User: A phenylalanine sits in a helical stretch of this site, among both nonpolar and charged neighbours. The target is the cytotoxic translational repressor of a Methanospirillum toxin-antitoxin stability system, and the binder is a nanobody.

Target sequence: MKVEVEIKACNFVKELPIKGRRIILKQLRRLEEPFLVSEIEKIGHDVYRLHIGRTYTVFFMIYPEGDLVRVTDILPIKTAHKRYNRFA

Starting nanobody: QVQLQESGGGLVQPGGSLRLSCAASGFTFSDDFMYWVRQAPEKGLEWVSTISYRGNYQYYADSVKGRFTVSRDNAKNTLYLQMNSLKPEDAAQYYCAKWKSGGSPGSFKYRGQGTQVTVSS

Predicted starting complex, target first:
């Protein structure tokens, strides 16, 4: 699948040290074949997440019709946990 | 609470066919991508096939394309795998699976006990 990264997530990655940036970009490439990524979690009707170690969480949507994964946000795990657990 | 139960495995000769079934409960079946994975002895889990929510998009590993067909019946909460032209390398424990639902009970990717497929002359 094609992986598109929204500006908000791009900006987060750009502010990281180069090592952290490389780790995230490698993990985003896995989303080209999301069905090989067993640790993906469904957190809403169209919304999925992937933890990167114990540090970051990637939020994305899957659009089969367009053969597309859209990365909507990347956050530190603690920030992401607060944002989404409110709806649980 | 999420439960997946595979069935339909067995012993077949090379070139034979089997149809696997997966009965699902404890979640909204029609809201999840569903997939088949398999594990041969002394090997890791291998992705076999994935099907979209409504069943209108199917994905296959290169090793099974043209031989296997994934389908679902959302009214019956059942996932299927039709396996044709079976080869010795297809022998494995087969599992249906889904991604973990965040914020609900259950902490991991769900799969059942599996069903054994054996291919030998």
């Amino acid at each position: 699948m094609k992986v598109e990264v929204e500006i908000k997530a791009c900006n987060f990655v750009k502010e990281l040290p180069i090592k952290g940036r490389r780790i995230i970009l490698k993990q985003l490439r896995r989303l080209e074949e999301p069905f090989l990524v067993s640790e993906i979690e469904k957190i809403g009707h169209d919304v999925y997440r992937l933890h990167i170690g114990r540090t970051y969480t990637v939020f994305f949507m899957i659009y089969p019709e367009g053969d597309l994964v859209r990365v909507t946000d990347i956050l530190p795990i603690k920030t992401a946990h607060k944002r989404y657990n409110r709806f649980a | 609470q999420v439960q997946l139960q595979e069935s339909g495995g067995g012993l077949v000769q090379p070139g034979g066919s089997l149809r696997l079934s997966c009965a699902a409960s404890g979640f909204t079946f029609s809201d999840d991508f569903m997939y088949w994975v398999r594990q041969a002895p002394e090997k890791g889990l291998e992705w076999v096939s994935t099907i979209s929510y409504r069943g209108n998009y199917q994905y296959y590993a290169d090793s099974v394309k043209g031989r296997f067909t994934v389908s679902r019946d959302n009214a019956k909460n059942t996932l299927y795998l039709q396996m044709n032209s079976l080869k010795p390398e297809d022998a494995a424990q087969y599992y249906c699976a889904k991604w973990k639902s965040g914020g609900s009970p259950g902490s991991f990717k769900y799969r059942g006990q599996g069903t054994q497929v054996t291919v030998s002359s």

How do they fit together?

Model: That residue, target Phe35, meets binder Phe33, Trp47, Thr50, Tyr59 and Trp99, while the binder's backbone hydrogen-bonds to target Lys42. Numbering is sequential along each chain, not by antibody convention. All structures and outcomes here are computed, and none is confirmed by experiment. Each step is compared with the reference, the best design so far.

User: What does mutating binder Gly103 to Tyr in CDR3 do?

Model: Predicted binding is about the same. Glycine only grazes target Ala88, whereas tyrosine rests against Ile43 and Tyr84. The added contact brings no clear gain, so glycine stays.

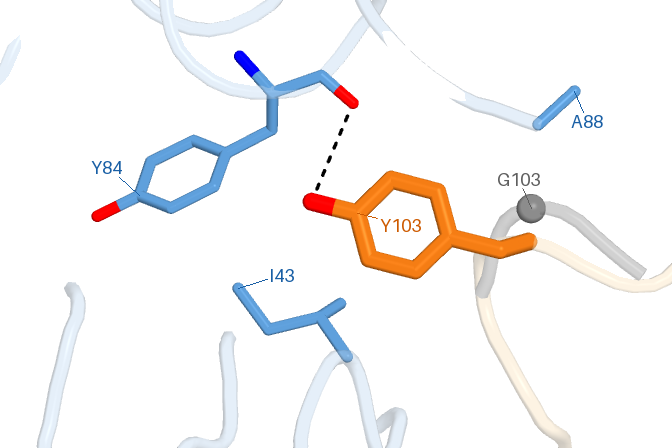
Gly103 to Tyr, with the old residue gray, the new one orange, and target Ile43, Tyr84 and Ala88 blue. Here and below, any dashes link polar atoms that lie close in one sampled model; the text goes by what most predictions agree on, which may be fewer bonds.

User: And Trp99 to Leu, in the same loop?

Model: The calculation strongly disfavors it. Tryptophan lies against target Pro34, Phe35, Ile40, Tyr48 and Ile62 and hydrogen-bonds to the Val37 backbone. With leucine the nanobody has no reliable placement, perhaps because this largely nonpolar patch needs a broad ring.

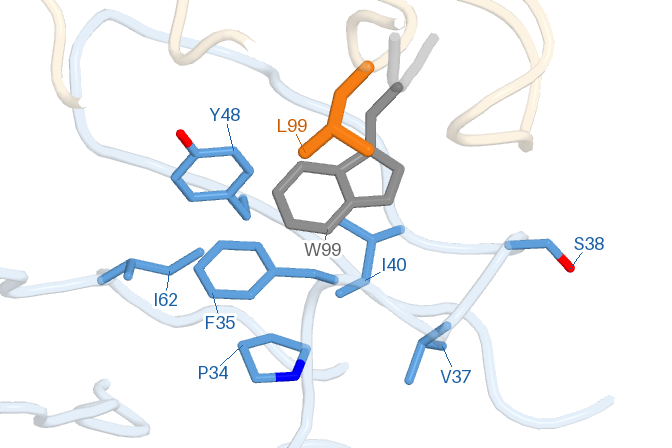
Trp99 to Leu, amid target Pro34, Phe35, Ile40, Tyr48 and Ile62.

User: What about Gly103 to Ser?

Model: It is expected to hurt badly. Glycine's faint contact with target Ala88 gives way to an uncertain complex. Since the much larger tyrosine is tolerated, the contacts don't explain this.

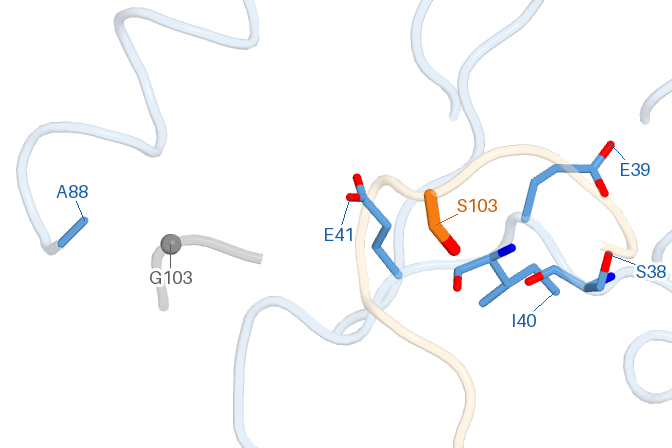
Gly103 to Ser, overlaid on the earlier design's pose, near target Glu39, Glu41 and Ala88.

User: Suppose Asp32 to Glu in CDR1 accompanies Trp99 to Leu.

Model: The pair is predicted to diminish binding. Asp32 only brushes target Lys42, so the missing tryptophan is the likelier cause. The setback is milder than with leucine alone, but neither complex is dependable enough to show why.

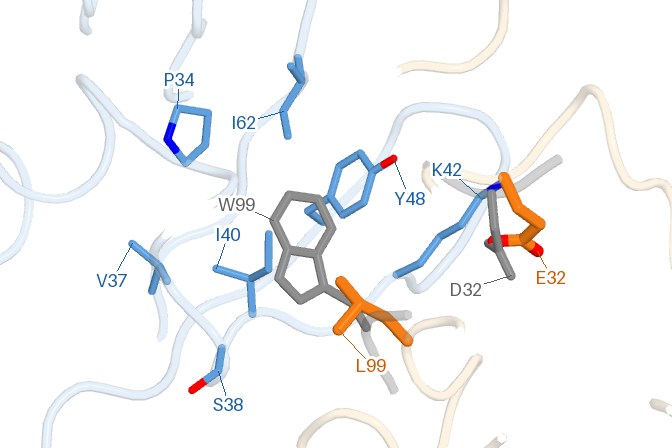
Asp32 to Glu and Trp99 to Leu, with target Ile40, Lys42 and Tyr48.

User: How do Lys100 to Pro and Phe108 to His fare in CDR3?

Model: Together they are expected to help, and both enter the reference. Proline gives up lysine's salt bridge to target Glu41 but keeps the backbone hydrogen bond with Lys42, and binder Phe33 gains contact with target Ile62. Neither residue at 108 touches the target consistently. Proline may stiffen the loop, though neither mutation is tested alone.

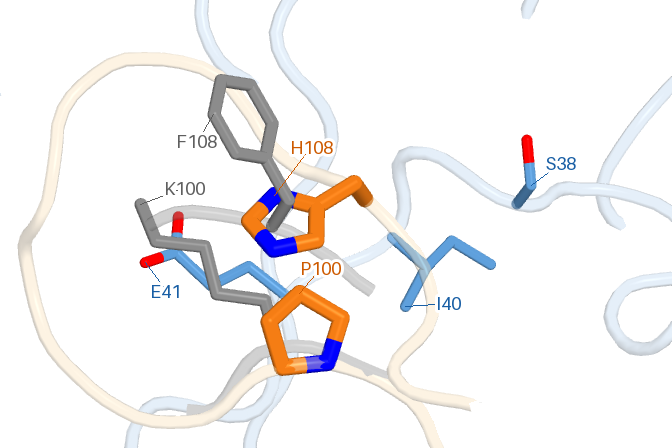
Lys100 to Pro and Phe108 to His, with target Ser38, Ile40 and Glu41.

User: What of Ser107 to Arg with Lys109 to Phe, also in CDR3?

Model: They are predicted to diminish binding sharply. In the reference, Ser107 skims target Glu41 and Lys109 leans on target Ser38. Arginine could in principle pair with glutamate, but no credible arrangement emerges, and the two effects can't be separated.

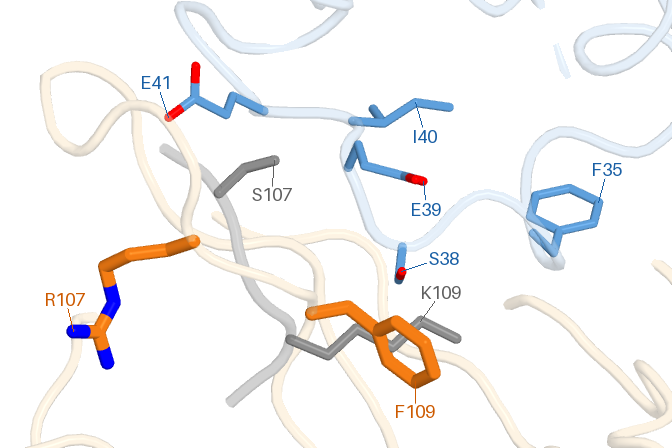
Ser107 to Arg and Lys109 to Phe, near target Ser38, Glu39 and Glu41.

User: And Trp99 to Phe?

Model: The calculation is roughly indifferent, so tryptophan stays. Phenylalanine covers the same patch without the hydrogen bond to target Val37. Binder Asp32 gains a salt bridge to target Lys42, while binder Phe33 and Tyr57 lose some packing. Given leucine's result, the aromatic ring seems to matter more than the hydrogen bond.

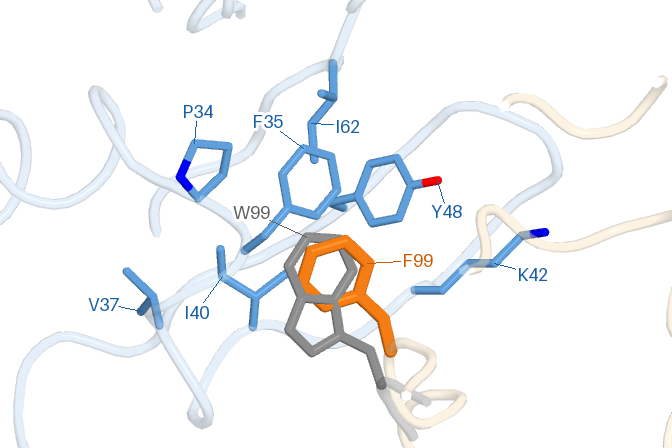
Trp99 to Phe, amid target Phe35, Val37, Ile40 and Tyr48.

User: What does Asp31 to Thr do in CDR1?

Model: It is expected neither to help nor to hurt, and isn't kept. Both residues hydrogen-bond to target Lys42 through their backbone, which may explain the tolerance. Binder Asp32 again forms its salt bridge.

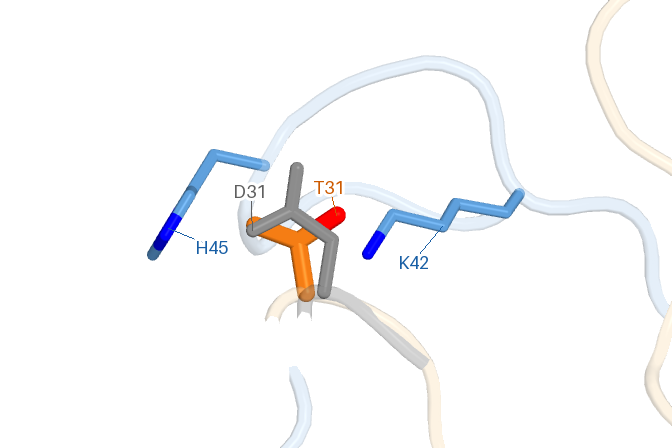
Asp31 to Thr, beside target Lys42 and His45.

User: And Tyr59 to Leu in CDR2?

Model: This is disfavored by the calculation. Tyrosine lies against target Phe35, which leucine scarcely reaches. Losing that aromatic contact probably costs more than the Asp32 salt bridge, gained here too, can repay.

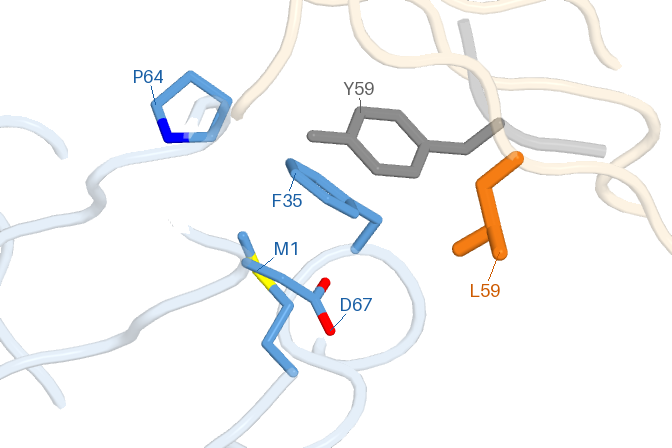
Tyr59 to Leu, with target Met1, Phe35, Pro64 and Asp67.

User: What if Trp99 to Ala joins Gly103 to Tyr?

Model: Predicted binding falls steeply. The nanobody can't be placed with confidence. Gly103, now just grazing target Glu41 and Arg49, accepts tyrosine in an earlier step, so suspicion falls on alanine, whose methyl group can't cover tryptophan's patch.

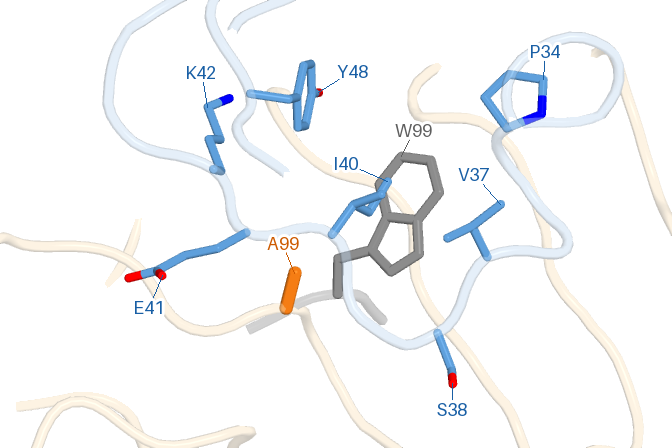
Trp99 to Ala, with target Pro34, Val37, Ile40 and Tyr48.

User: How about Tyr53 to Phe in CDR2 with Pro100 to Asp?

Model: That step is expected to hurt greatly. Phenylalanine lacks the hydroxyl of Tyr53, which hydrogen-bonds to target Tyr48 and the His45 backbone. Aspartate replaces the proline hydrogen-bonded to target Lys42, putting negative charge near Glu41. Either could be responsible, and the variant's geometry is unresolved.

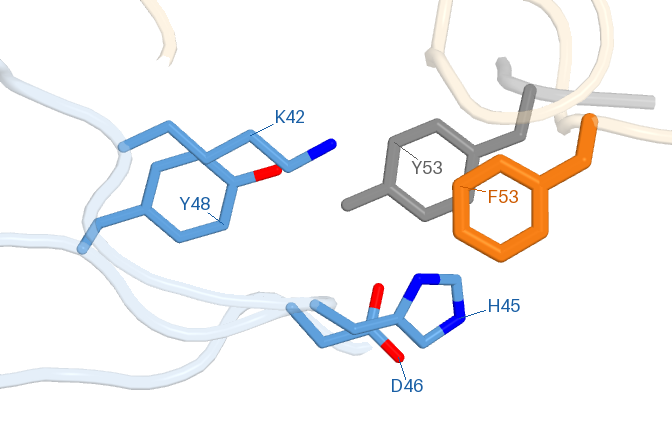
Tyr53 to Phe, beside target His45, Asp46 and Tyr48.

User: What does Trp99 to Leu do with Pro100 next door?

Model: It remains heavily disfavored by the calculation. Again no trustworthy complex forms, suggesting that Pro100 and His108 can't make up for a ring against target Phe35, Ile40 and Tyr48.

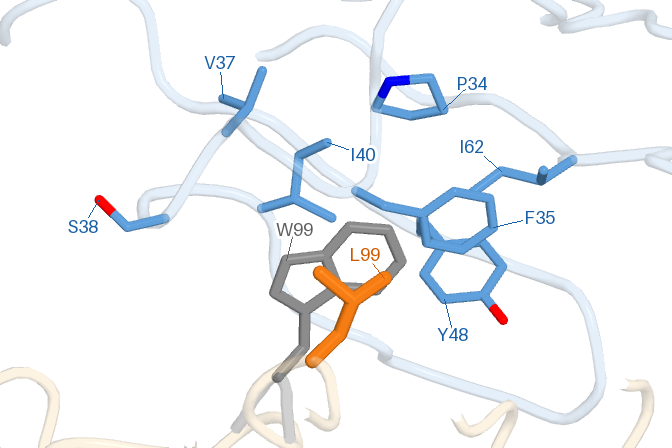
Trp99 to Leu, with target Phe35, Ile40, Tyr48 and Ile62.

User: And the binder's Tyr35 to Met, in CDR1?

Model: It is predicted to boost binding and joins the reference. Tyrosine presses against target Phe35, while methionine hardly meets it. Binder Pro100 now nestles against target Ile40 and Lys42, and the Asp32 salt bridge appears. Meanwhile, binder Phe33 loses target Tyr48 and Ile62, and Trp99 loses its hydrogen bond. The gain may come from the interface resettling.

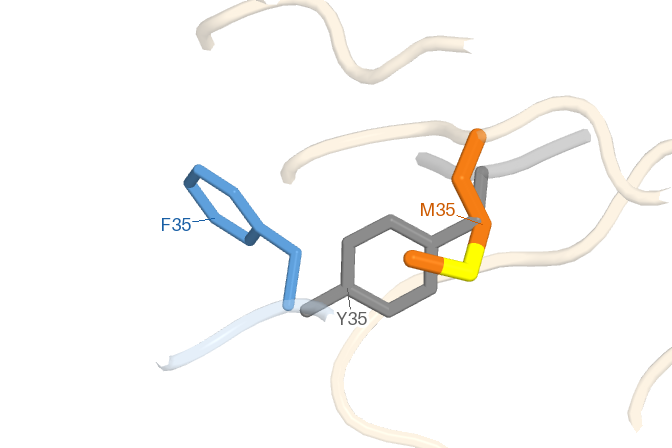
Binder Tyr35 to Met, beside target Phe35.

User: What about Tyr57 to Val in CDR2?

Model: The calculation favors it, and it is carried forward. Valine keeps tyrosine's contacts with target Pro64 and Glu65. That glutamate gains a salt bridge from binder Arg54 and a hydrogen bond from Asn56, and binder Phe33 regains target Ile62. A smaller side chain plausibly lets the loop approach more closely.

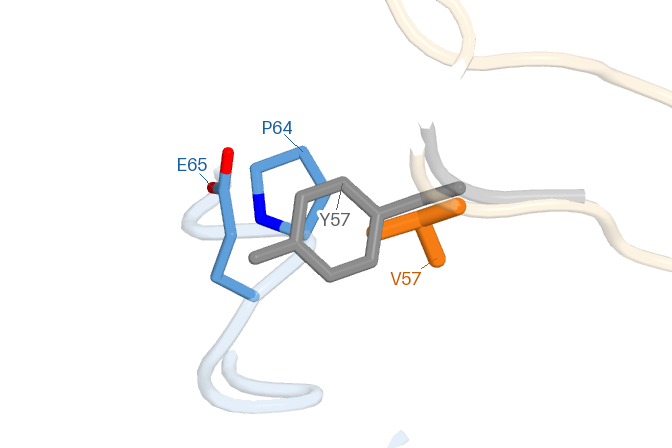
Tyr57 to Val, beside target Pro64 and Glu65.

User: And Thr50 to Tyr with Arg54 to Tyr, in that loop?

Model: They are expected to hurt severely. Position 50 still contacts target Phe35, but Tyr54 forfeits the Glu65 salt bridge and merely brushes target His45. Both lost charge pairing and added bulk at 50 could contribute.

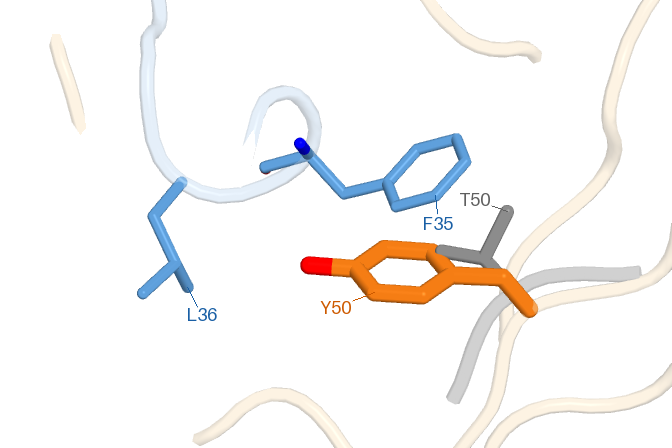
Thr50 to Tyr, beside target Phe35 and Leu36.

User: What do Asn56 to Ser and Trp99 to Asp do?

Model: They are predicted to diminish binding drastically. No convincing complex remains. Serine may be too short to reach target Glu65 as asparagine does, and aspartate brings charge to tryptophan's nonpolar patch. Earlier steps point toward position 99, without isolating it here.

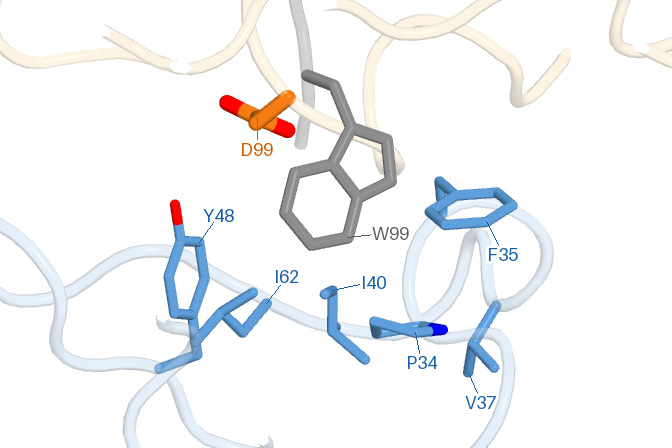
Trp99 to Asp, amid target Phe35, Ile40, Tyr48 and Ile62.

User: Which design is best overall?

Model: The one carrying Tyr35 to Met, Tyr57 to Val, Lys100 to Pro and Phe108 to His. It is predicted to bind far better than the start, with moderate confidence in its interface.

Its sequence: QVQLQESGGGLVQPGGSLRLSCAASGFTFSDDFMMWVRQAPEKGLEWVSTISYRGNVQYYADSVKGRFTVSRDNAKNTLYLQMNSLKPEDAAQYYCAKWPSGGSPGSHKYRGQGTQVTVSS

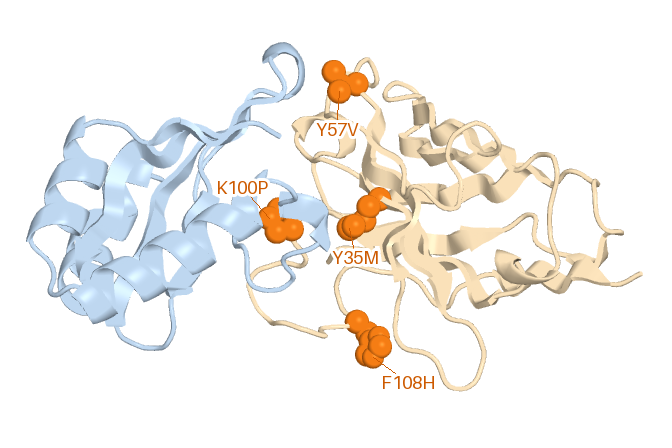
The whole final complex, with the target pale blue, the binder pale orange and the mutated side chains as orange spheres.

User: So what does this target want from a binder?

Model: The predictions favor an aromatic residue at binder position 99, tryptophan or phenylalanine, against target Pro34, Phe35, Ile40, Tyr48 and Ile62. They favor surrounding target Phe35 with binder Phe33, Trp47, Thr50 and Tyr59, though methionine beats tyrosine at binder 35. Near target Glu65, they prefer a compact Val57 alongside the polar partners Arg54 and Asn56. The preferred design also keeps Tyr53 hydrogen-bonding to target Asp46 and Tyr48, and Pro100, introduced together with His108, against the target's Ile40 to Lys42 loop.

They argue against leucine at 59 or 99 and serine at 103. Less certainly, because these mutations come in pairs, they discourage small or charged residues at 99, bulk at 50, losing Tyr53's hydroxyl or Arg54's charge, and combining Arg107 with Phe109.